# Mutations in a minibinder against a bacterial transcriptional regulator

The target, a bacterial transcriptional regulator or one domain of it: MTTLKVGIAEPEEMKARSMRIGRGEEKPAPGEPTVWFASTESFARLLSASNRELLRIIHEQKPGSLDELARITGRATPNVSRTLKKMESFGLVRMEKGQGLKLVPKVIHDRVELVLPLIEPRKSKGTRK

The starting binder, 63 residues long: GLSKKEQIKKLEEKTVRYKPIVVYWAKTFFYVNGLPKKELKKELKEIIEVFRKNFIKVLKKIQ

Predicted complex (target, then binder):
């Protein structure tokens, strides 16, 4: 089991940085987050207490299908599916084929580390420096 | 200094090796923002084109 490192980036900053890297003006730092959220709110929404419980159930009870997971959690299957698809795009869950070609969710990481700078670098002295 | 061949190799390493990382970042990031599929494809094409143009630019400079 491994740690997923995540970061927060403004949309315009993410695009501008991608362009700088493409132009050879910048390179990704070693150990930098592998996925990025546009806001702490979207991060918190995906990893709410309810969704973390969903991940715990997947890991501990190993449901054999999305329908089974929905039954265990008392959620509607479409809602569970939508949440798991989002989690899969962020690398938190992998959907694998099981018995009868049913999709079986698997938890990939056992912890998430958010890199969230609270204070800008010291070189800011009331100007845009 | 580096030879022309070594300069090309170093730039290729940085430009080509980082492309899949940056594309993955952009895909996941724009998915969170809920961009329509057409808009997502447009943003990804722009980023990919920057990598391509930079690589070609360096090759022309060395020729």

The site centres on a target helix running from P11 to R23, the loop after it, a strand bearing W36 and F37, and a helical patch around F90. Binder helix 1 faces this surface with Y18, V22, W25, F29, Y31 and V32, and helix 2 with E43, E46, I47, V50, F51 and N54.

All structures and binding outcomes here are computed predictions, and none comes from an experiment. Each mutant is built from, and compared with, the best design so far, called the reference.

## V22→Q and W25→N

What follows when binder helix 1 takes V22→Q and W25→N? The modelled interaction gets weaker. In the reference, V22 rests against target S18 and I21, and W25 against target R17, P28, E32 and W36. The mutant cannot be placed reliably. Polar amides probably replace this hydrophobic packing poorly, though their effects cannot be separated.

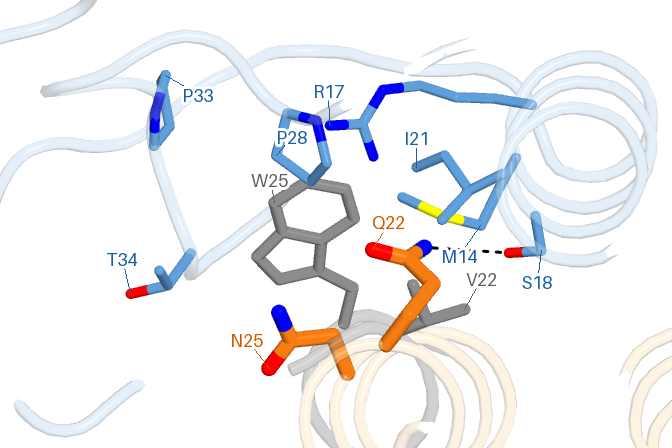
V22→Q and W25→N, with old side chains in gray, new ones in orange, and target residues including R17, S18, I21 and P28 in blue. Dashes in these pictures mark polar contacts in a single prediction; only those that persist from model to model count as bonds in the text.

## W25→L and I47→N

How does the binder fare with W25→L in helix 1 and I47→N in helix 2? Its modelled interface deteriorates sharply, leaving no dependable pose. Leucine is hydrophobic but lacks the broad ring that reaches from target R17 to W36, while asparagine puts a polar group where I47 meets target S18 and M19. Either could be responsible.

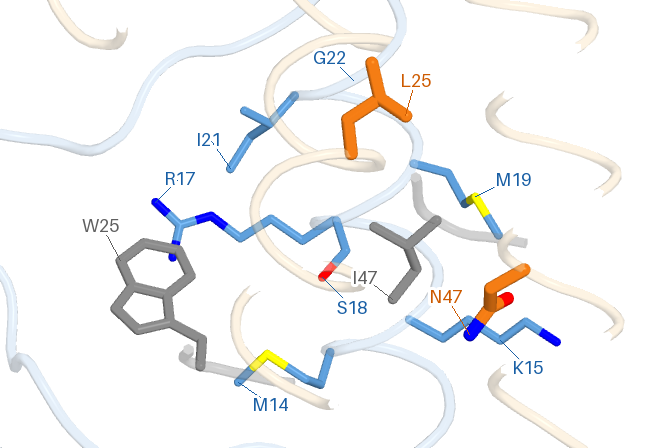
W25→L and I47→N, overlaid on the reference pose, near target R17, S18, M19 and I21.

## Y18→I and N33→D

What do Y18→I and N33→D, both in helix 1, do together? They make the modelled interaction much weaker, and its geometry uncertain. Binder Y18 lies against target I21, K27 and P28, a span isoleucine may be too short to cover. N33 only grazes target P11 and A38, but aspartate would bring a charge to those nonpolar neighbours.

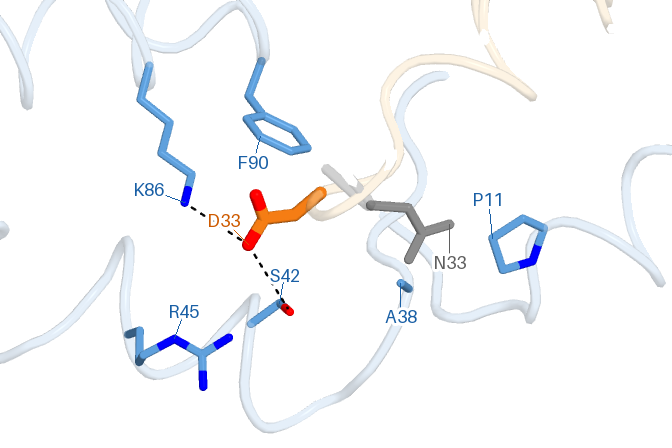
N33→D with target P11, A38, S42 and R45.

## I47→E

What happens with I47→E alone? The modelled interface deteriorates greatly. Isoleucine sits against target S18 and M19, whereas the glutamate mutant has no trustworthy placement. A likely reason is the cost of stripping water from a carboxylate where a hydrocarbon used to fit.

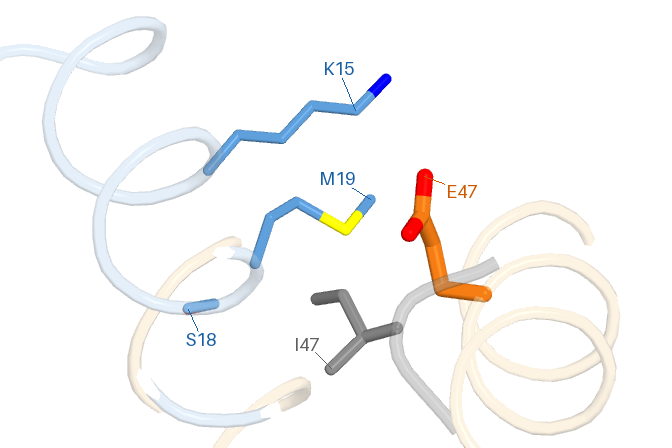
I47→E, overlaid on the reference pose, beside target K15, S18 and M19.

## T15→Y and F51→Q

Which way do T15→Y in helix 1 and F51→Q in helix 2 move the prediction? The modelled interaction gets far weaker, with no clear docking. Binder T15 has no stable target contact, while F51 covers target I21 and G22. Glycine leaves backbone exposed for a flat ring to lie on, so losing F51 is a plausible cause, although the added tyrosine may also interfere.

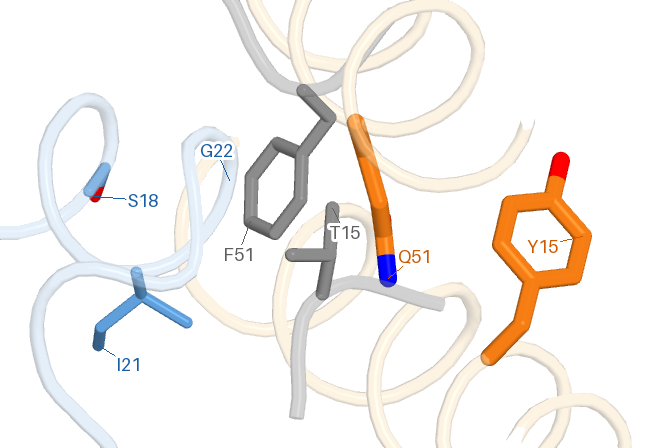
F51→Q and T15→Y with target S18, I21 and G22.

## Y31→D and I47→G

What comes of pairing Y31→D in helix 1 with I47→G? The modelled interface deteriorates severely, and the new contacts cannot be read. The binder gives up the ring that touches target S89 and the side chain that meets target S18 and M19. Glycine also tends to destabilise helices, which may add to the cost.

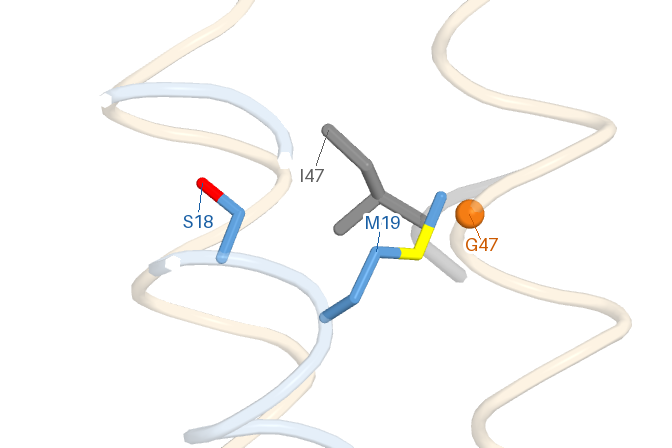
I47→G, overlaid on the reference pose, near target S18 and M19.

## N33→W

How does the single mutation N33→W play out? It leaves the modelled interaction much weaker. Asparagine only brushes target P11 and A38, yet with tryptophan no convincing pose emerges. Light contact need not mean spare room: the large ring may not fit, or the polar amide may matter in itself.

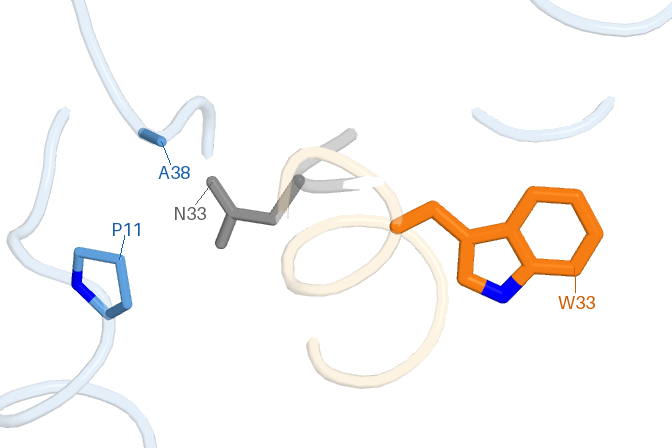
N33→W beside target P11 and A38.

## V32→H and E46→V

What is the effect of V32→H in helix 1 with E46→V in helix 2? The modelled interface deteriorates markedly, and the binder's position becomes uncertain. Histidine is larger and more polar than the valine lying against target F90. Meanwhile, valine cannot reproduce the salt bridge from E46 to target K15. Both could contribute.

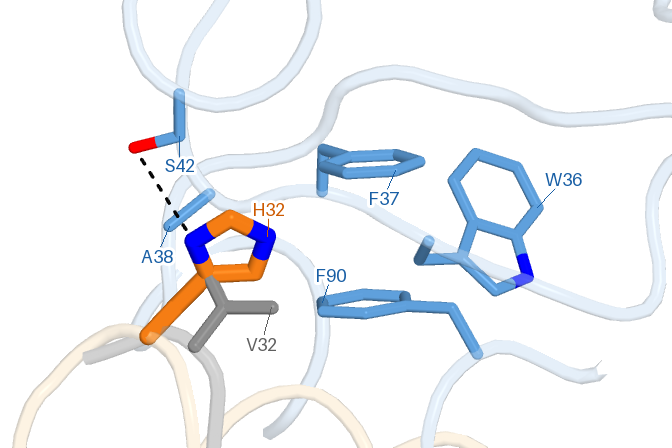
V32→H among target W36, F37, S42 and F90.

## F29→L and N33→F

What if helix 1 carries F29→L and N33→F? The modelled interaction becomes far weaker, without a reliable pose. Binder F29 nestles among target A9, P11, M14, W36, F37 and A38, a hydrophobic pocket that leucine may fill less well. However, N33→W suggests that a ring at position 33 could be costly by itself.

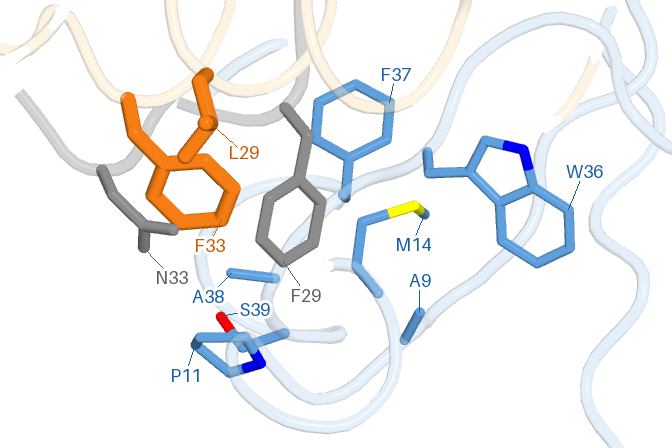
F29→L and N33→F, overlaid on the reference pose, with target P11, M14, W36, F37 and A38.

## V22→T and Y24→N

How do V22→T and Y24→N in helix 1 compare with the reference? The modelled interface deteriorates steeply, and no placement is secure. Threonine keeps valine's shape but adds a hydroxyl beside target S18 and I21. Binder Y24 only skims target T34, V35, S89, F90 and G91, so the old contacts do not readily explain so large a loss.

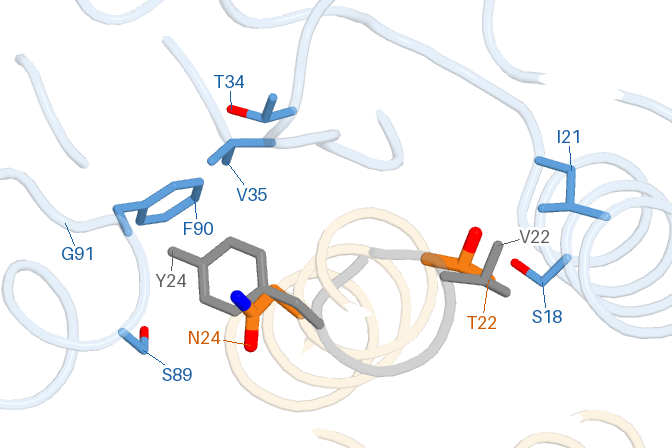
Y24→N and V22→T with target S18, I21, T34, V35 and F90.

## K14→N

What does K14→N do in helix 1? The modelled interaction gets stronger, and this mutant becomes the reference. Lysine has no lasting contact, whereas asparagine hydrogen-bonds to the backbone of target I21. Its short amide probably suits the backbone exposed near the end of the target helix. Elsewhere, binder T28 now meets target F90.

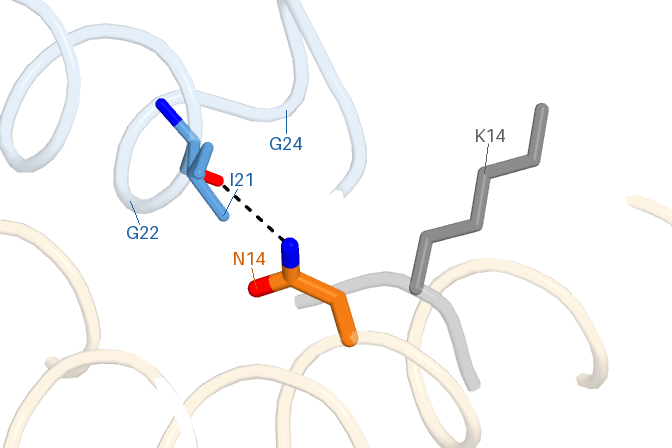
K14→N near target I21, G22 and G24.

## V22→L and Y31→V

With N14 in place, what do V22→L and Y31→V bring? A much weaker modelled interaction results, its pose unresolved. Leucine may crowd the space V22 occupies against target S18 and I21, and valine lacks the reach of Y31 toward target K86 and S89. Neither effect is isolated.

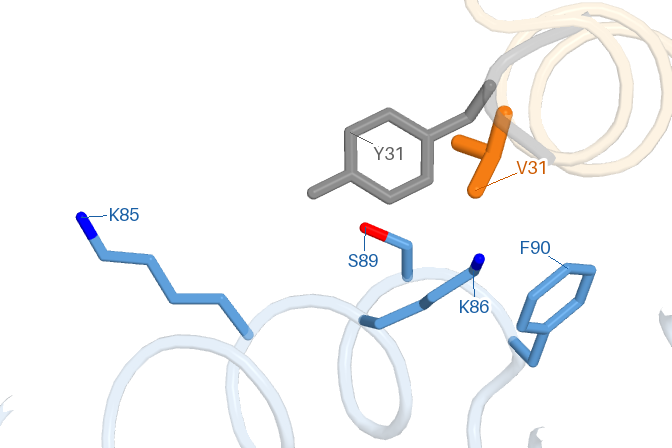
Y31→V with target K85, K86, S89 and F90.

## I48→D and Q63→L

How does the design respond to I48→D in helix 2 and Q63→L at its C-terminus? The modelled interface improves, and both mutations are carried forward. Neither position holds a target contact before or after. Binder N33 gains a hydrogen bond to target S42, and N54 gains packing against target G22. Conversely, F29 loses target A9, I47 loses target S18, and E43 loses its salt bridge to target K15. These indirect shifts do not clearly explain the gain.

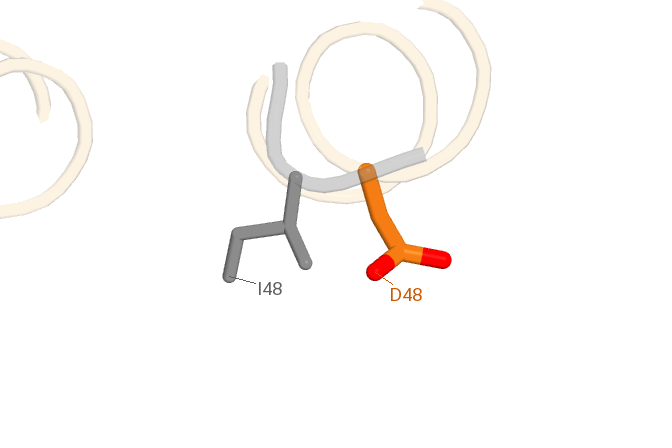
I48→D, with no target residue close enough to be drawn.

## V32→W and V50→S

Where do V32→W in helix 1 and V50→S in helix 2 leave the binder? The modelled interaction gets weaker. Tryptophan keeps valine's contacts with target F37 and F90 and adds S42, L46 and K86. Serine keeps target M19 and G22 but loses R23.

Elsewhere, binder Y24 and F29 pick up target V35 and A9 respectively, and the E43 salt bridge returns, while binder Y31 and N54 let go of target K86 and G22. Wider contact is no guarantee: crowding by the ring or thinner packing at position 50 may outweigh it.

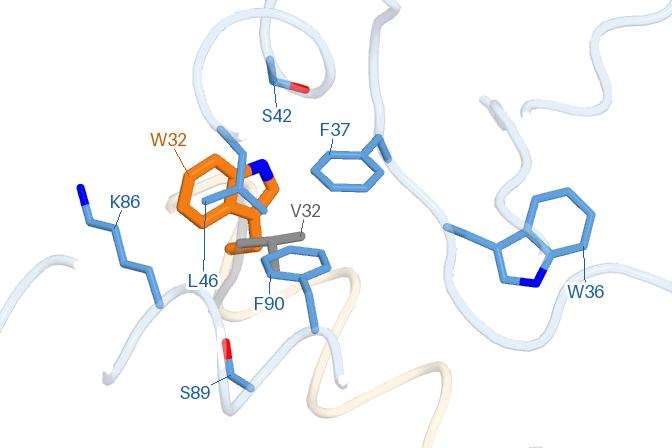
V32→W among target F37, S42, L46, K86 and F90.

## Y31→A and N54→H

What results from Y31→A in helix 1 with N54→H in helix 2? The modelled interaction gets stronger, making this the new reference. Histidine retains contact with target G22 and R23, reaches G24, and hydrogen-bonds to the R23 backbone. Alanine hardly reaches target K86 and S89, where tyrosine lay against both and K85, and binder F29 loses target F37. The histidine contacts offer a plausible reason, but the gain belongs to the pair.

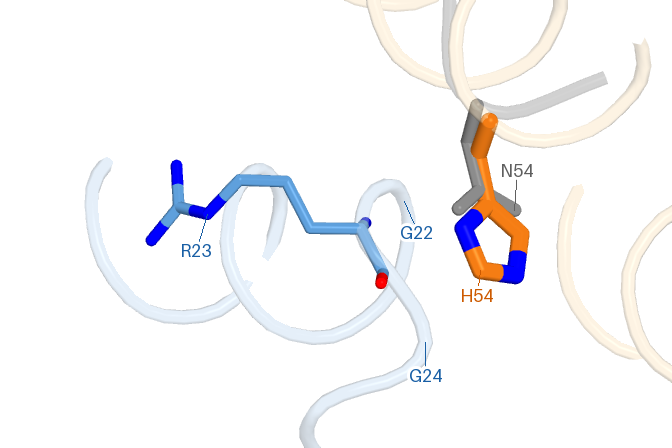
N54→H beside target G22, R23 and G24.

## V22→A and F29→Y

What changes with V22→A and F29→Y? The modelled interface deteriorates heavily, and no credible pose remains. Alanine offers less surface than valine to target S18 and I21. Tyrosine would add a hydroxyl to the pocket of target P11, M14, W36 and A38, where it may lack room or a partner.

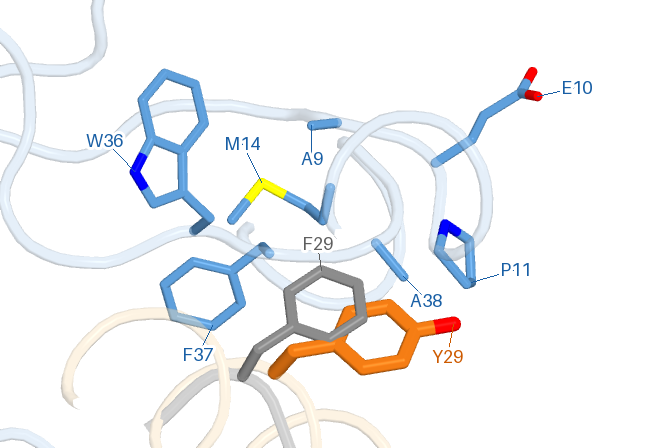
F29→Y, overlaid on the reference pose, among target P11, M14, W36 and A38.

## N14→H and F51→I

How does a mutant with N14→H and F51→I do? Its modelled interaction is far weaker and its placement doubtful. Histidine may miss the hydrogen bond N14 makes to the target I21 backbone, and branched isoleucine lacks the flat face F51 presents to target I21 and G22. This echoes F51→Q, though both come with another mutation.

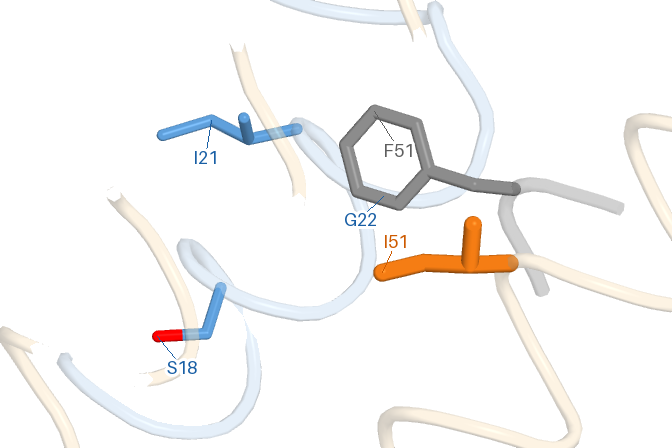
F51→I near target S18, I21 and G22.

## N33→M and H54→S

What do N33→M and H54→S produce? The modelled interface deteriorates greatly. Binder N33 lies against target F37 and A38 and hydrogen-bonds to the A38 backbone; methionine touches target P11 and A38 without that bond. Serine bonds to the target G22 backbone but gives up histidine's R23 bond and packing along G22 to G24. Binder V32 also loses target F37. Renewed contacts from F29 to target A9 and F37, and the restored E43 salt bridge, apparently cannot compensate.

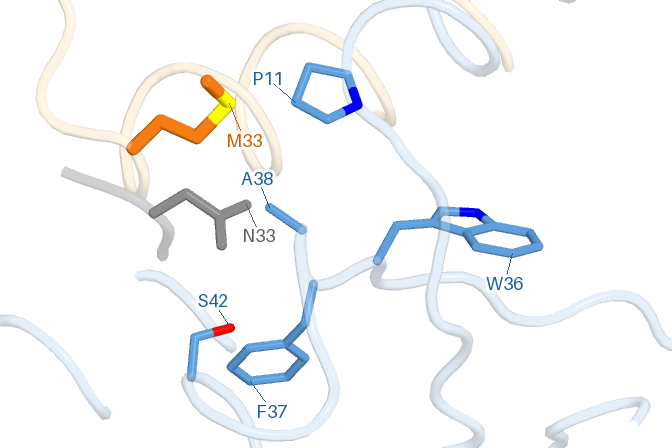
N33→M with target P11, F37, A38 and S42.

## What this target wants from a binder

The best design carries K14→N, Y31→A, I48→D, N54→H and Q63→L. Its modelled interaction is much stronger than the starting binder's, and its interface is predicted with confidence.

Its sequence: GLSKKEQIKKLEENTVRYKPIVVYWAKTFFAVNGLPKKELKKELKEIDEVFRKHFIKVLKKIL

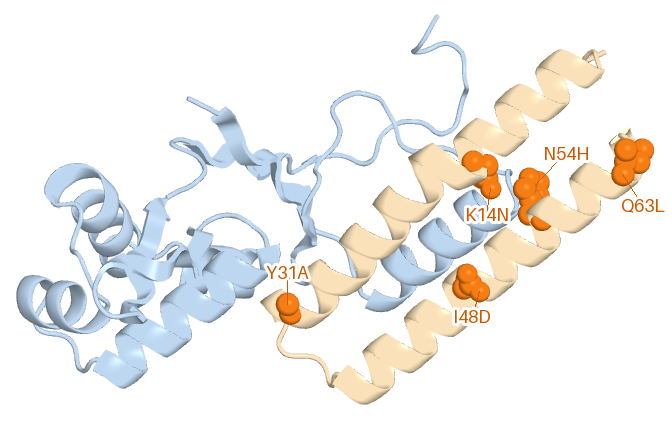
The whole final complex, with the target pale blue, the binder pale orange and side chains that differ from the start as orange spheres.

The predictions favor a hydrophobic centre built on binder aromatics: W25 between target R17, P28 and W36, F29 in the pocket by target M14, F51 over target I21 and G22, and Y18 along target K27 and P28. Compact valines at binder positions 22, 32 and 50 fill in around them. Evidence for these residues comes from contacts and paired mutations, so their individual weights are uncertain.

Around that centre, the predictions favor side chains that hydrogen-bond to target backbone: binder N14 to I21, Y24 to F90, N33 to A38 and H54 to R23. Binder E46 adds a salt bridge to target K15, and position 31 can be small, at least alongside H54.

The clearest things to avoid are tryptophan at binder position 33 and glutamate at 47, each very costly alone in the models. The paired mutants also argue against other replacements at those positions, changing the central aromatics, and altering the size or polarity of the valines.